# Designing an antibody against mitochondrial zinc maintenance protein 1

The target is mitochondrial zinc maintenance protein 1 from Pucciniales: MTRSGILRHQAVKVYKQLIRLSDHYPDPSYNLAGKTRECFRSTMSRLEGIQDGTLREEELAKSISKAIFIRKEVEALIFLSRYRELKRRYGDTRHSPN

The starting antibody Fv, numbered sequentially along each chain: VH: EVQLVESGGGLVQPGGSLRLSCAASEFTISDSFMSWVRQAPGKGLEWVSVIFRTGFIRYADSVKGRFTISRDNSKNTLYLQMNSLRAEDTGVYYCARDDGPNIGYWGQGTLVTVSS VL: DIQMTQSPSSLSASVGDRVTITCQASQDISDDLNWYQQKPGKAPKLLIFDAIILQTGVPSRFSASGSGTDFTFTISSLQPEDIATYYCHQDRILSFTFGQGTRLEIK

Modelled complex:
Amino acid sequence: MTRSGILRHQAVKVYKQLIRLSDHYPDPSYNLAGKTRECFRSTMSRLEGIQDGTLREEELAKSISKAIFIRKEVEALIFLSRYRELKRRYGDTRHSPN
Amino acid sequence: EVQLVESGGGLVQPGGSLRLSCAASEFTISDSFMSWVRQAPGKGLEWVSVIFRTGFIRYADSVKGRFTISRDNSKNTLYLQMNSLRAEDTGVYYCARDDGPNIGYWGQGTLVTVSS
Amino acid sequence: DIQMTQSPSSLSASVGDRVTITCQASQDISDDLNWYQQKPGKAPKLLIFDAIILQTGVPSRFSASGSGTDFTFTISSLQPEDIATYYCHQDRILSFTFGQGTRLEIK
Repeated sequence: MTRSGILRHQAVKVYKQLIRLSDHYPDPSYNLAGKTRECFRSTMSRLEGIQDGTLREEELAKSISKAIFIRKEVEALIFLSRYRELKRRYGDTRHSPN
Repeated sequence: EVQLVESGGGLVQPGGSLRLSCAASEFTISDSFMSWVRQAPGKGLEWVSVIFRTGFIRYADSVKGRFTISRDNSKNTLYLQMNSLRAEDTGVYYCARDDGPNIGYWGQGTLVTVSS
Repeated sequence: DIQMTQSPSSLSASVGDRVTITCQASQDISDDLNWYQQKPGKAPKLLIFDAIILQTGVPSRFSASGSGTDFTFTISSLQPEDIATYYCHQDRILSFTFGQGTRLEIK
């Protein structure tokens, strides 16, 4: 698999991860799924405009890195929301996630 | 160029305290995941703590309850308050960042020695 | 916590050799695996992130593969400047751990 093929595969993978996480996002008014689709489309459109193949790959790698960063942030927010719910129902535990 | 400069290390007795600082330049620390990673002499790397962009915080079990990560956005500086220090906390402490486009930036480290 | 088991713990090879290091996670971490190089007296340097993506500016002789629990790091043709300790690192949510490291030396 070429470097370009690897990058595109990883981009689709992190995109699908974010879409799946959106079902659990604690603020339903935020529309994480919609924002993720818009960002993915916008990024792919921008990359199509880059003629230099090396520069295009570099920009895609940066976009993947940024998307992974956002995914980890979303996962943390989902975890924090669940921890606060468990604490509210059952009180403090000695082994909290912080 | 992105730079992370750790300071505040030194010699301390068991049970003592130290506060480590990490001054960041060329980026805003609140836009990144910021971590402390330590390395005992002759040993491997050990993650200590992370603070997320949103302020969400995690600690390694070995330091939970004794160490506190924090940041001062006005000074663009990350901190690690280390209390109840033990000999096994001895090592070089690195400040590291991950903000997507600039993964894997590390400082040069500051040495903490816990010895009677 | 997710345990990362790195193999071998030390390795000696000649310039030009193909070098392979493996890392095994105690549970599925998907692609949340990074590879770092650390030279004596220096901070670690990121070589590969997201299991397979080569960091900008890193020579193409470095590569990696794997997903889930089994990961491989390869130097296709060892160079003298590659003397270092190499670490795998998982950054799955709420758990961040390193392998114990592989010390690489030139014969």

All structures and binding effects here are computed rather than measured, so they may be mistaken.

## Mutant 1

What happens with threonine in place of light-chain Asp31, in CDR-L1?

Prediction: The modelled interaction gets stronger. Aspartate forms a salt bridge with target Lys13 and a hydrogen bond with target Gln10, whereas threonine simply rests against the lysine. Elsewhere, light-chain Ser30 gains a hydrogen bond to that lysine and light-chain Leu94 meets target Ala76, though heavy-chain Thr54 loses its bond to target Glu73. The gains may outweigh the lost polar contacts. This mutant becomes the template, the design on which further substitutions are made.

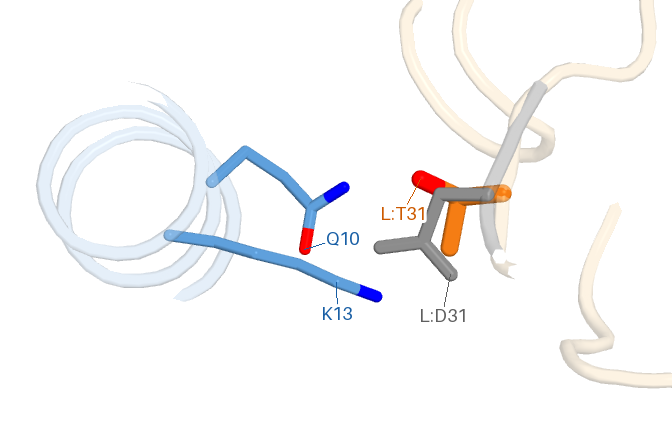
Threonine in place of light-chain Asp31 near target Gln10 and Lys13, with the old side chain gray, the new one orange and target residues blue. Throughout, dashed lines are the polar contacts of just the one model drawn; the text follows the consensus of the predictions, so the two can differ.

## Mutant 2

What does lysine do in place of heavy-chain Phe33, in CDR-H1?

Prediction: Computed binding is about the same. The ring lies against target Phe69, Lys72 and Glu73, and lysine keeps only the Phe69 contact. Polar contacts shift around it, including a new salt bridge from light-chain Asp32 to target Lys72, so gains and losses may cancel. The template stays.

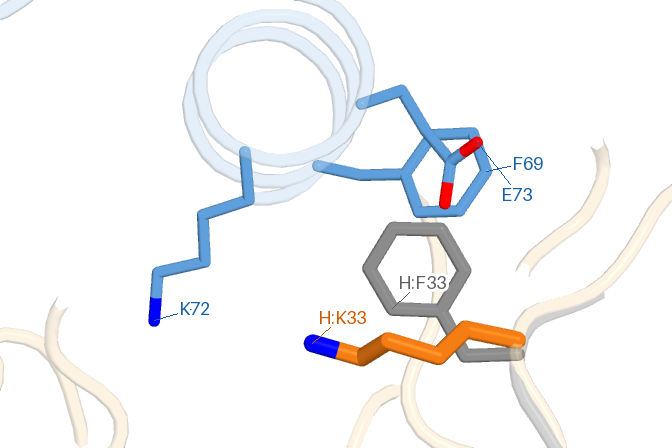
Lysine in place of heavy-chain Phe33, beside target Phe69, Lys72 and Glu73.

## Mutant 3

How does CDR-L1 respond to asparagine in place of light-chain Thr31 and glutamate in place of light-chain Asp32?

Prediction: The pair is computed to be strongly unfavorable. Asparagine hydrogen-bonds to target Lys13, which threonine only touches, and the longer glutamate preserves the salt bridge to target Arg71. These reasonable-looking contacts do not explain the drop. Neither substitution is kept.

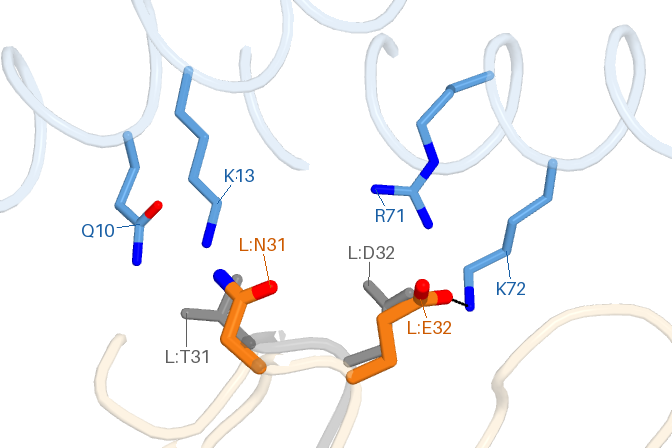
Asparagine and glutamate in place of light-chain Thr31 and Asp32, with target Gln10, Lys13, Arg71 and Lys72.

## Mutant 4

What about tyrosine in place of heavy-chain Phe52, in CDR-H2, with valine in place of heavy-chain Ile103, in CDR-H3?

Prediction: Together they are predicted to boost binding. Tyrosine keeps the ring's contact with target Ala76, while the shorter valine draws back from target Ser65. Heavy-chain Pro101 now meets target Lys62 and Lys66, and light-chain Phe49 reaches target Ala61. CDR-H3 may settle more closely, but neither substitution can be credited alone. This mutant is the new template.

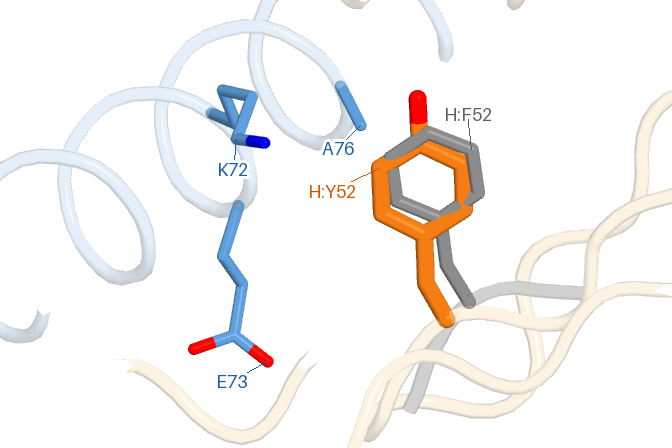
Tyrosine in place of heavy-chain Phe52, near target Lys72, Glu73 and Ala76.

## Mutant 5

What follows from serine in place of heavy-chain Tyr59, in CDR-H2, and leucine in place of light-chain Asp32?

Prediction: The modelled interaction gets much weaker. Serine hardly reaches target Asn98, where tyrosine rests. Leucine touches target Arg71 but cannot replace aspartate's salt bridge. Losing that charge partner is a plausible cost, though the two effects are not separated. The template is unchanged.

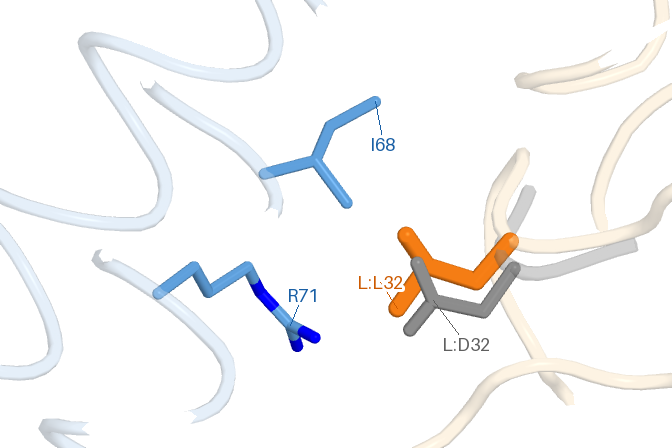
Leucine in place of light-chain Asp32, with target Ile68 and Arg71.

## Mutant 6

Suppose we have leucine in place of heavy-chain Arg53, in CDR-H2, and valine in place of heavy-chain Pro101, in CDR-H3. Which way does binding move?

Prediction: This combination is computed to be unfavorable. Leucine still touches target Phe69 and Glu73, but a backbone hydrogen bond replaces arginine's salt bridge to the glutamate. Valine only grazes target Lys66, whereas proline lies against both Lys62 and Lys66. New backbone bonds from CDR-H3 to target Lys66 apparently fail to compensate, and the pair is dropped.

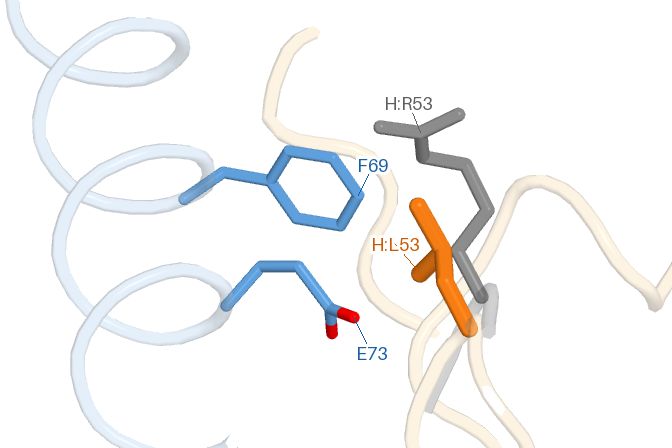
Leucine in place of heavy-chain Arg53, beside target Phe69 and Glu73.

## Mutant 7

What would you expect from tyrosine in place of heavy-chain Phe33 and serine in place of heavy-chain Tyr52?

Prediction: They are predicted to diminish binding sharply. The new tyrosine keeps target Phe69 but loses Lys72 and Glu73, and serine gives up target Ala76 without finding a stable partner. Nearby CDR-H2 contacts with target Phe79, Pro97 and Asn98 also disappear, suggesting that the loop sits less snugly. We keep the template.

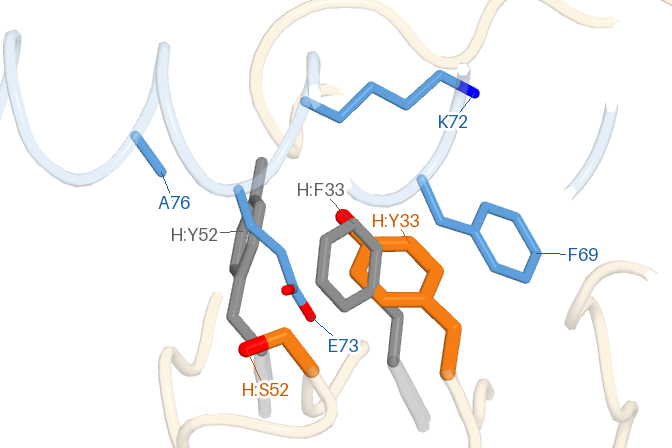
Tyrosine and serine in place of heavy-chain Phe33 and Tyr52, with target Phe69, Lys72, Glu73 and Ala76.

## Mutant 8

How does the antibody fare with aspartate in place of heavy-chain Tyr59 and leucine in place of heavy-chain Gly100, in CDR-H3?

Prediction: The modelled interaction gets weaker. Aspartate retains little of tyrosine's contact with target Asn98. Glycine's backbone hydrogen bond to target Ser65 is lost, and leucine merely brushes Ser65 and Phe69. Having no side chain may let glycine bring the loop close to the helix, although either substitution could be responsible. Neither goes forward.

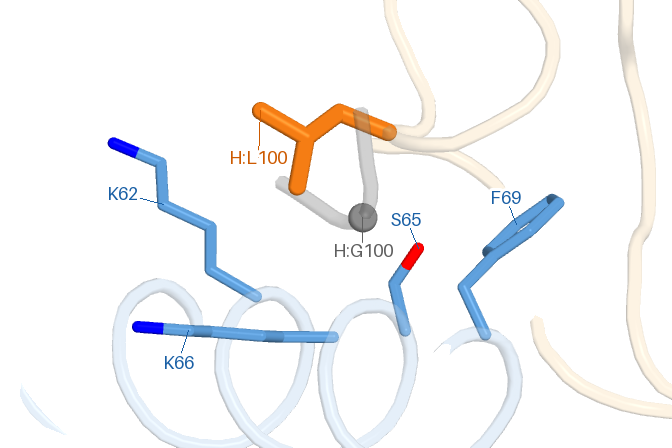
Leucine in place of heavy-chain Gly100, near target Lys62, Ser65, Lys66 and Phe69.

## Mutant 9

What comes of tryptophan in place of heavy-chain Phe33, with aspartate in place of light-chain Thr31?

Prediction: The pair is predicted to diminish binding. Tryptophan keeps the old ring's contacts and adds a hydrogen bond to target Glu73, while aspartate regains the salt bridge to target Lys13. However, heavy-chain Phe56 loses target Ala76 and Phe79. That lost nonpolar contact may matter, as may undoing the substitution from mutant 1. The template stands.

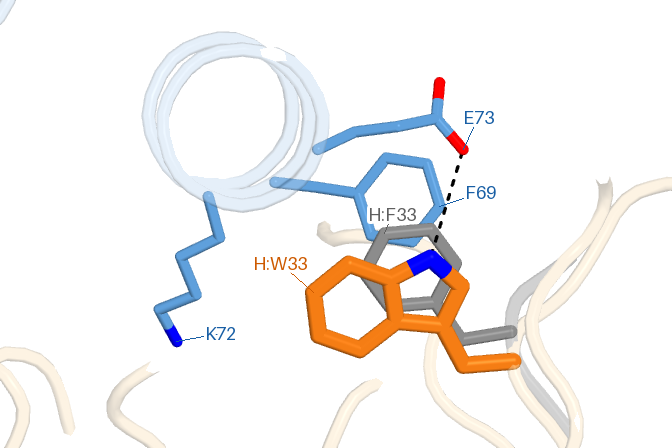
Tryptophan in place of heavy-chain Phe33, beside target Phe69, Lys72 and Glu73.

## Mutant 10

What is the effect of phenylalanine in place of heavy-chain Ile57, in CDR-H2?

Prediction: The substitution is computed to be roughly neutral. Isoleucine touches Asn98 in a target loop, while phenylalanine finds no lasting partner, so that contact probably contributes little. The template keeps isoleucine.

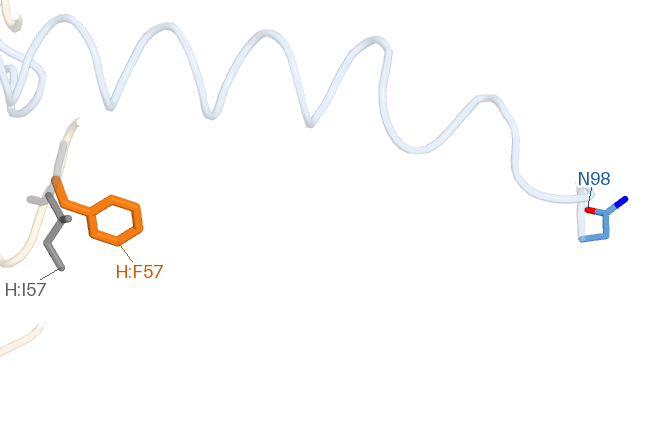
Phenylalanine in place of heavy-chain Ile57, near target Asn98.

## Mutant 11

And what about the small, polar threonine in place of heavy-chain Ile57?

Prediction: The modelled interaction hardly changes. Threonine leaves target Asn98 and just skims Pro97, and heavy-chain Arg58 loses its hydrogen bond to that proline's backbone. This part of the interface seems tolerant. Again the template stays.

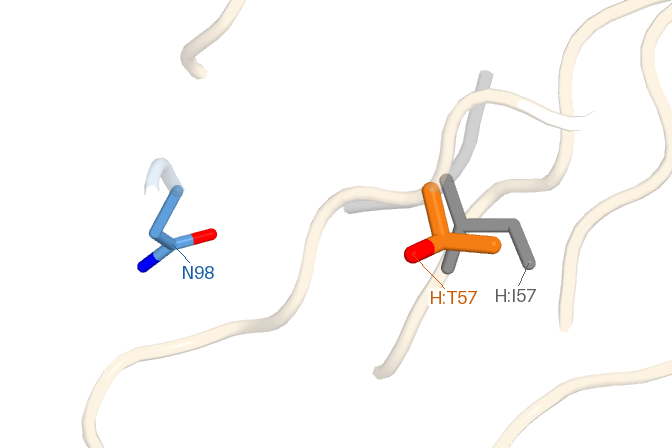
Threonine in place of heavy-chain Ile57, near target Asn98.

## Mutant 12

What happens with glutamate in place of heavy-chain Tyr52 and phenylalanine in place of heavy-chain Gly100?

Prediction: The result is computed to be highly unfavorable. In the template, tyrosine touches target Ala76 and glycine bonds to target Ser65. The mutant cannot be placed reliably on the target, so its contacts are unknown. A charge beside alanine and a bulky ring at the glycine site could both fit poorly, but that is conjecture. Both are discarded.

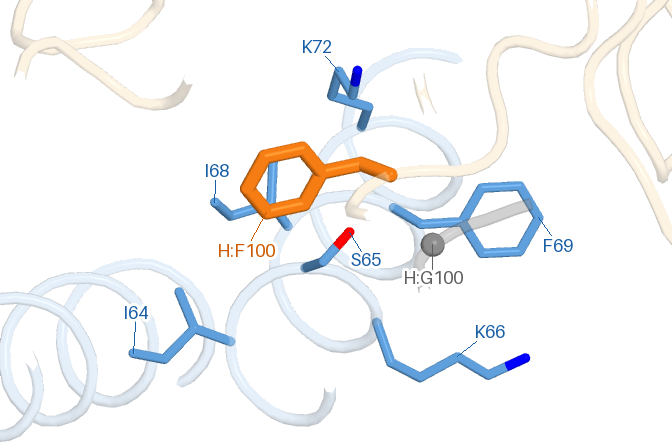
Phenylalanine in place of heavy-chain Gly100, overlaid on the template's pose, with target Ile64, Ser65, Lys66, Ile68, Phe69 and Lys72.

## Mutant 13

Where do we land with aspartate in place of light-chain Thr31 and proline in place of light-chain Ile93, in CDR-L3?

Prediction: The modelled interaction gets far weaker. Aspartate again pairs with target Lys13, and proline meets target Lys72 and Glu75, where isoleucine has no consistent contact. Yet antibody contacts with target Ala61, Lys66 and Ala76 are lost elsewhere. Proline's rigid backbone may shift the fit, adding to any cost of restoring aspartate. The template is retained.

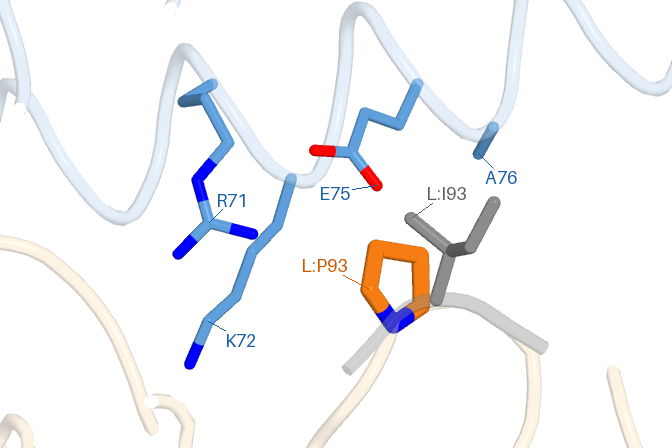
Proline in place of light-chain Ile93, with target Arg71, Lys72, Glu75 and Ala76.

## Mutant 14

What if we combine tyrosine in place of heavy-chain Phe33 with threonine in place of heavy-chain Ile57?

Prediction: This is predicted to diminish binding greatly. Tyrosine retains the ring's contacts and hydrogen-bonds to the backbone of target Lys72 and Glu73, while threonine loses target Asn98. Since threonine alone is neutral in mutant 11, suspicion falls on tyrosine, alone or in combination. Accommodating its hydroxyl may explain the contacts lost elsewhere with target Ala61 and Ala76. Neither substitution is adopted.

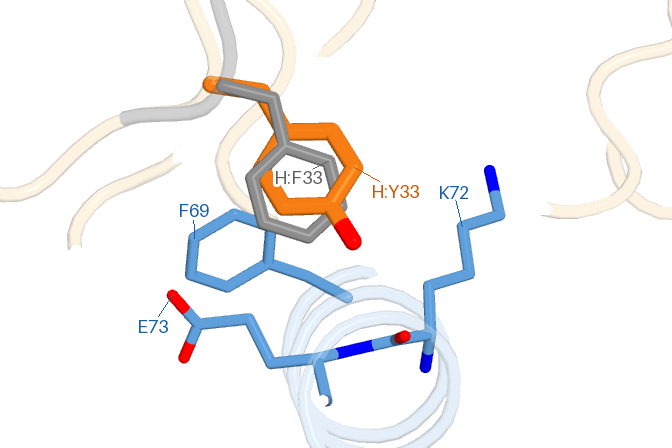
Tyrosine in place of heavy-chain Phe33, beside target Phe69, Lys72 and Glu73.

## Mutant 15

What do you expect from lysine in place of heavy-chain Phe33 and phenylalanine in place of heavy-chain Thr54, in CDR-H2?

Prediction: The pair is computed to be favorable. Threonine scarcely reaches target Glu73 and Leu77, whereas phenylalanine lies against the nonpolar Leu77 and Leu80. Lysine gives up most of the old ring's contacts and only grazes target Phe69, but heavy-chain Asp98 now meets that residue, and light-chain Asp50 gains a salt bridge to target Arg71. Lysine alone is neutral on an earlier template, which suggests that the new ring helps, though it is never tested alone. Both substitutions are kept.

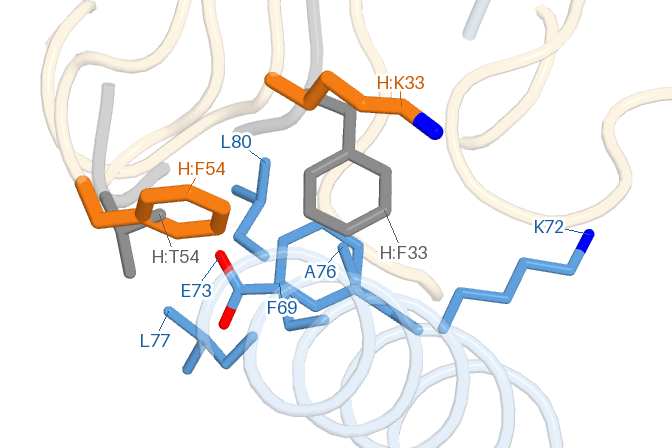
Phenylalanine and lysine in place of heavy-chain Thr54 and Phe33, with target Phe69, Lys72, Glu73, Ala76, Leu77 and Leu80.

## What does this target want from a binder?

Mutant 15 is the best design overall, predicted to bind far better than the start. It carries light-chain Thr31 and heavy-chain Lys33, Tyr52, Phe54 and Val103.

Its sequence: VH: EVQLVESGGGLVQPGGSLRLSCAASEFTISDSKMSWVRQAPGKGLEWVSVIYRFGFIRYADSVKGRFTISRDNSKNTLYLQMNSLRAEDTGVYYCARDDGPNVGYWGQGTLVTVSS VL: DIQMTQSPSSLSASVGDRVTITCQASQDISTDLNWYQQKPGKAPKLLIFDAIILQTGVPSRFSASGSGTDFTFTISSLQPEDIATYYCHQDRILSFTFGQGTRLEIK

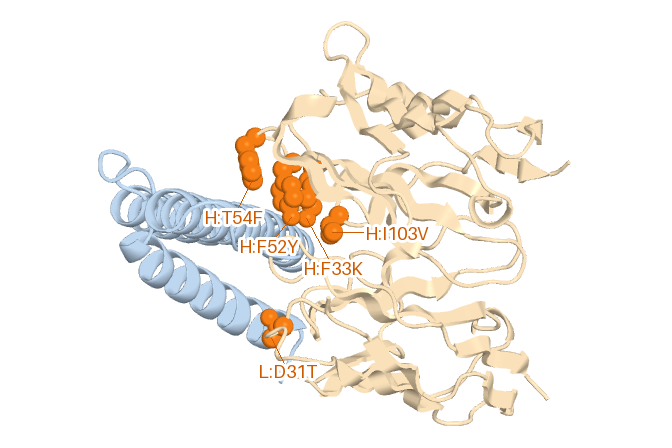
The whole final complex, with the target pale blue, the antibody pale orange and side chains that differ from the start as orange spheres.

The predictions favor nonpolar side chains along the target's helical surface. Heavy-chain Phe54 and Phe56 and light-chain Ile93 and Leu94 together cover target Ala76, Leu77, Phe79 and Leu80, while light-chain Phe49 lies against target Ser65 and Ile68.

They also favor complementary charges. Light-chain Asp32 and Asp50 pair with target Arg71, light-chain Asp91 with target Lys72, light-chain Arg92 with target Glu75, and heavy-chain Arg53 with target Glu73. At light-chain position 31, however, neutral threonine is preferred to a salt-bridging aspartate.

Heavy-chain position 57 tolerates both replacements tried, and position 33 accepts phenylalanine or lysine, while mutants carrying tyrosine or tryptophan there fare worse. With the caution that the evidence comes from paired substitutions, the predictions also favor keeping an aromatic ring at heavy-chain position 52, retaining heavy-chain Tyr59, Gly100 and Pro101 and light-chain Asp32, and avoiding proline at light-chain position 93.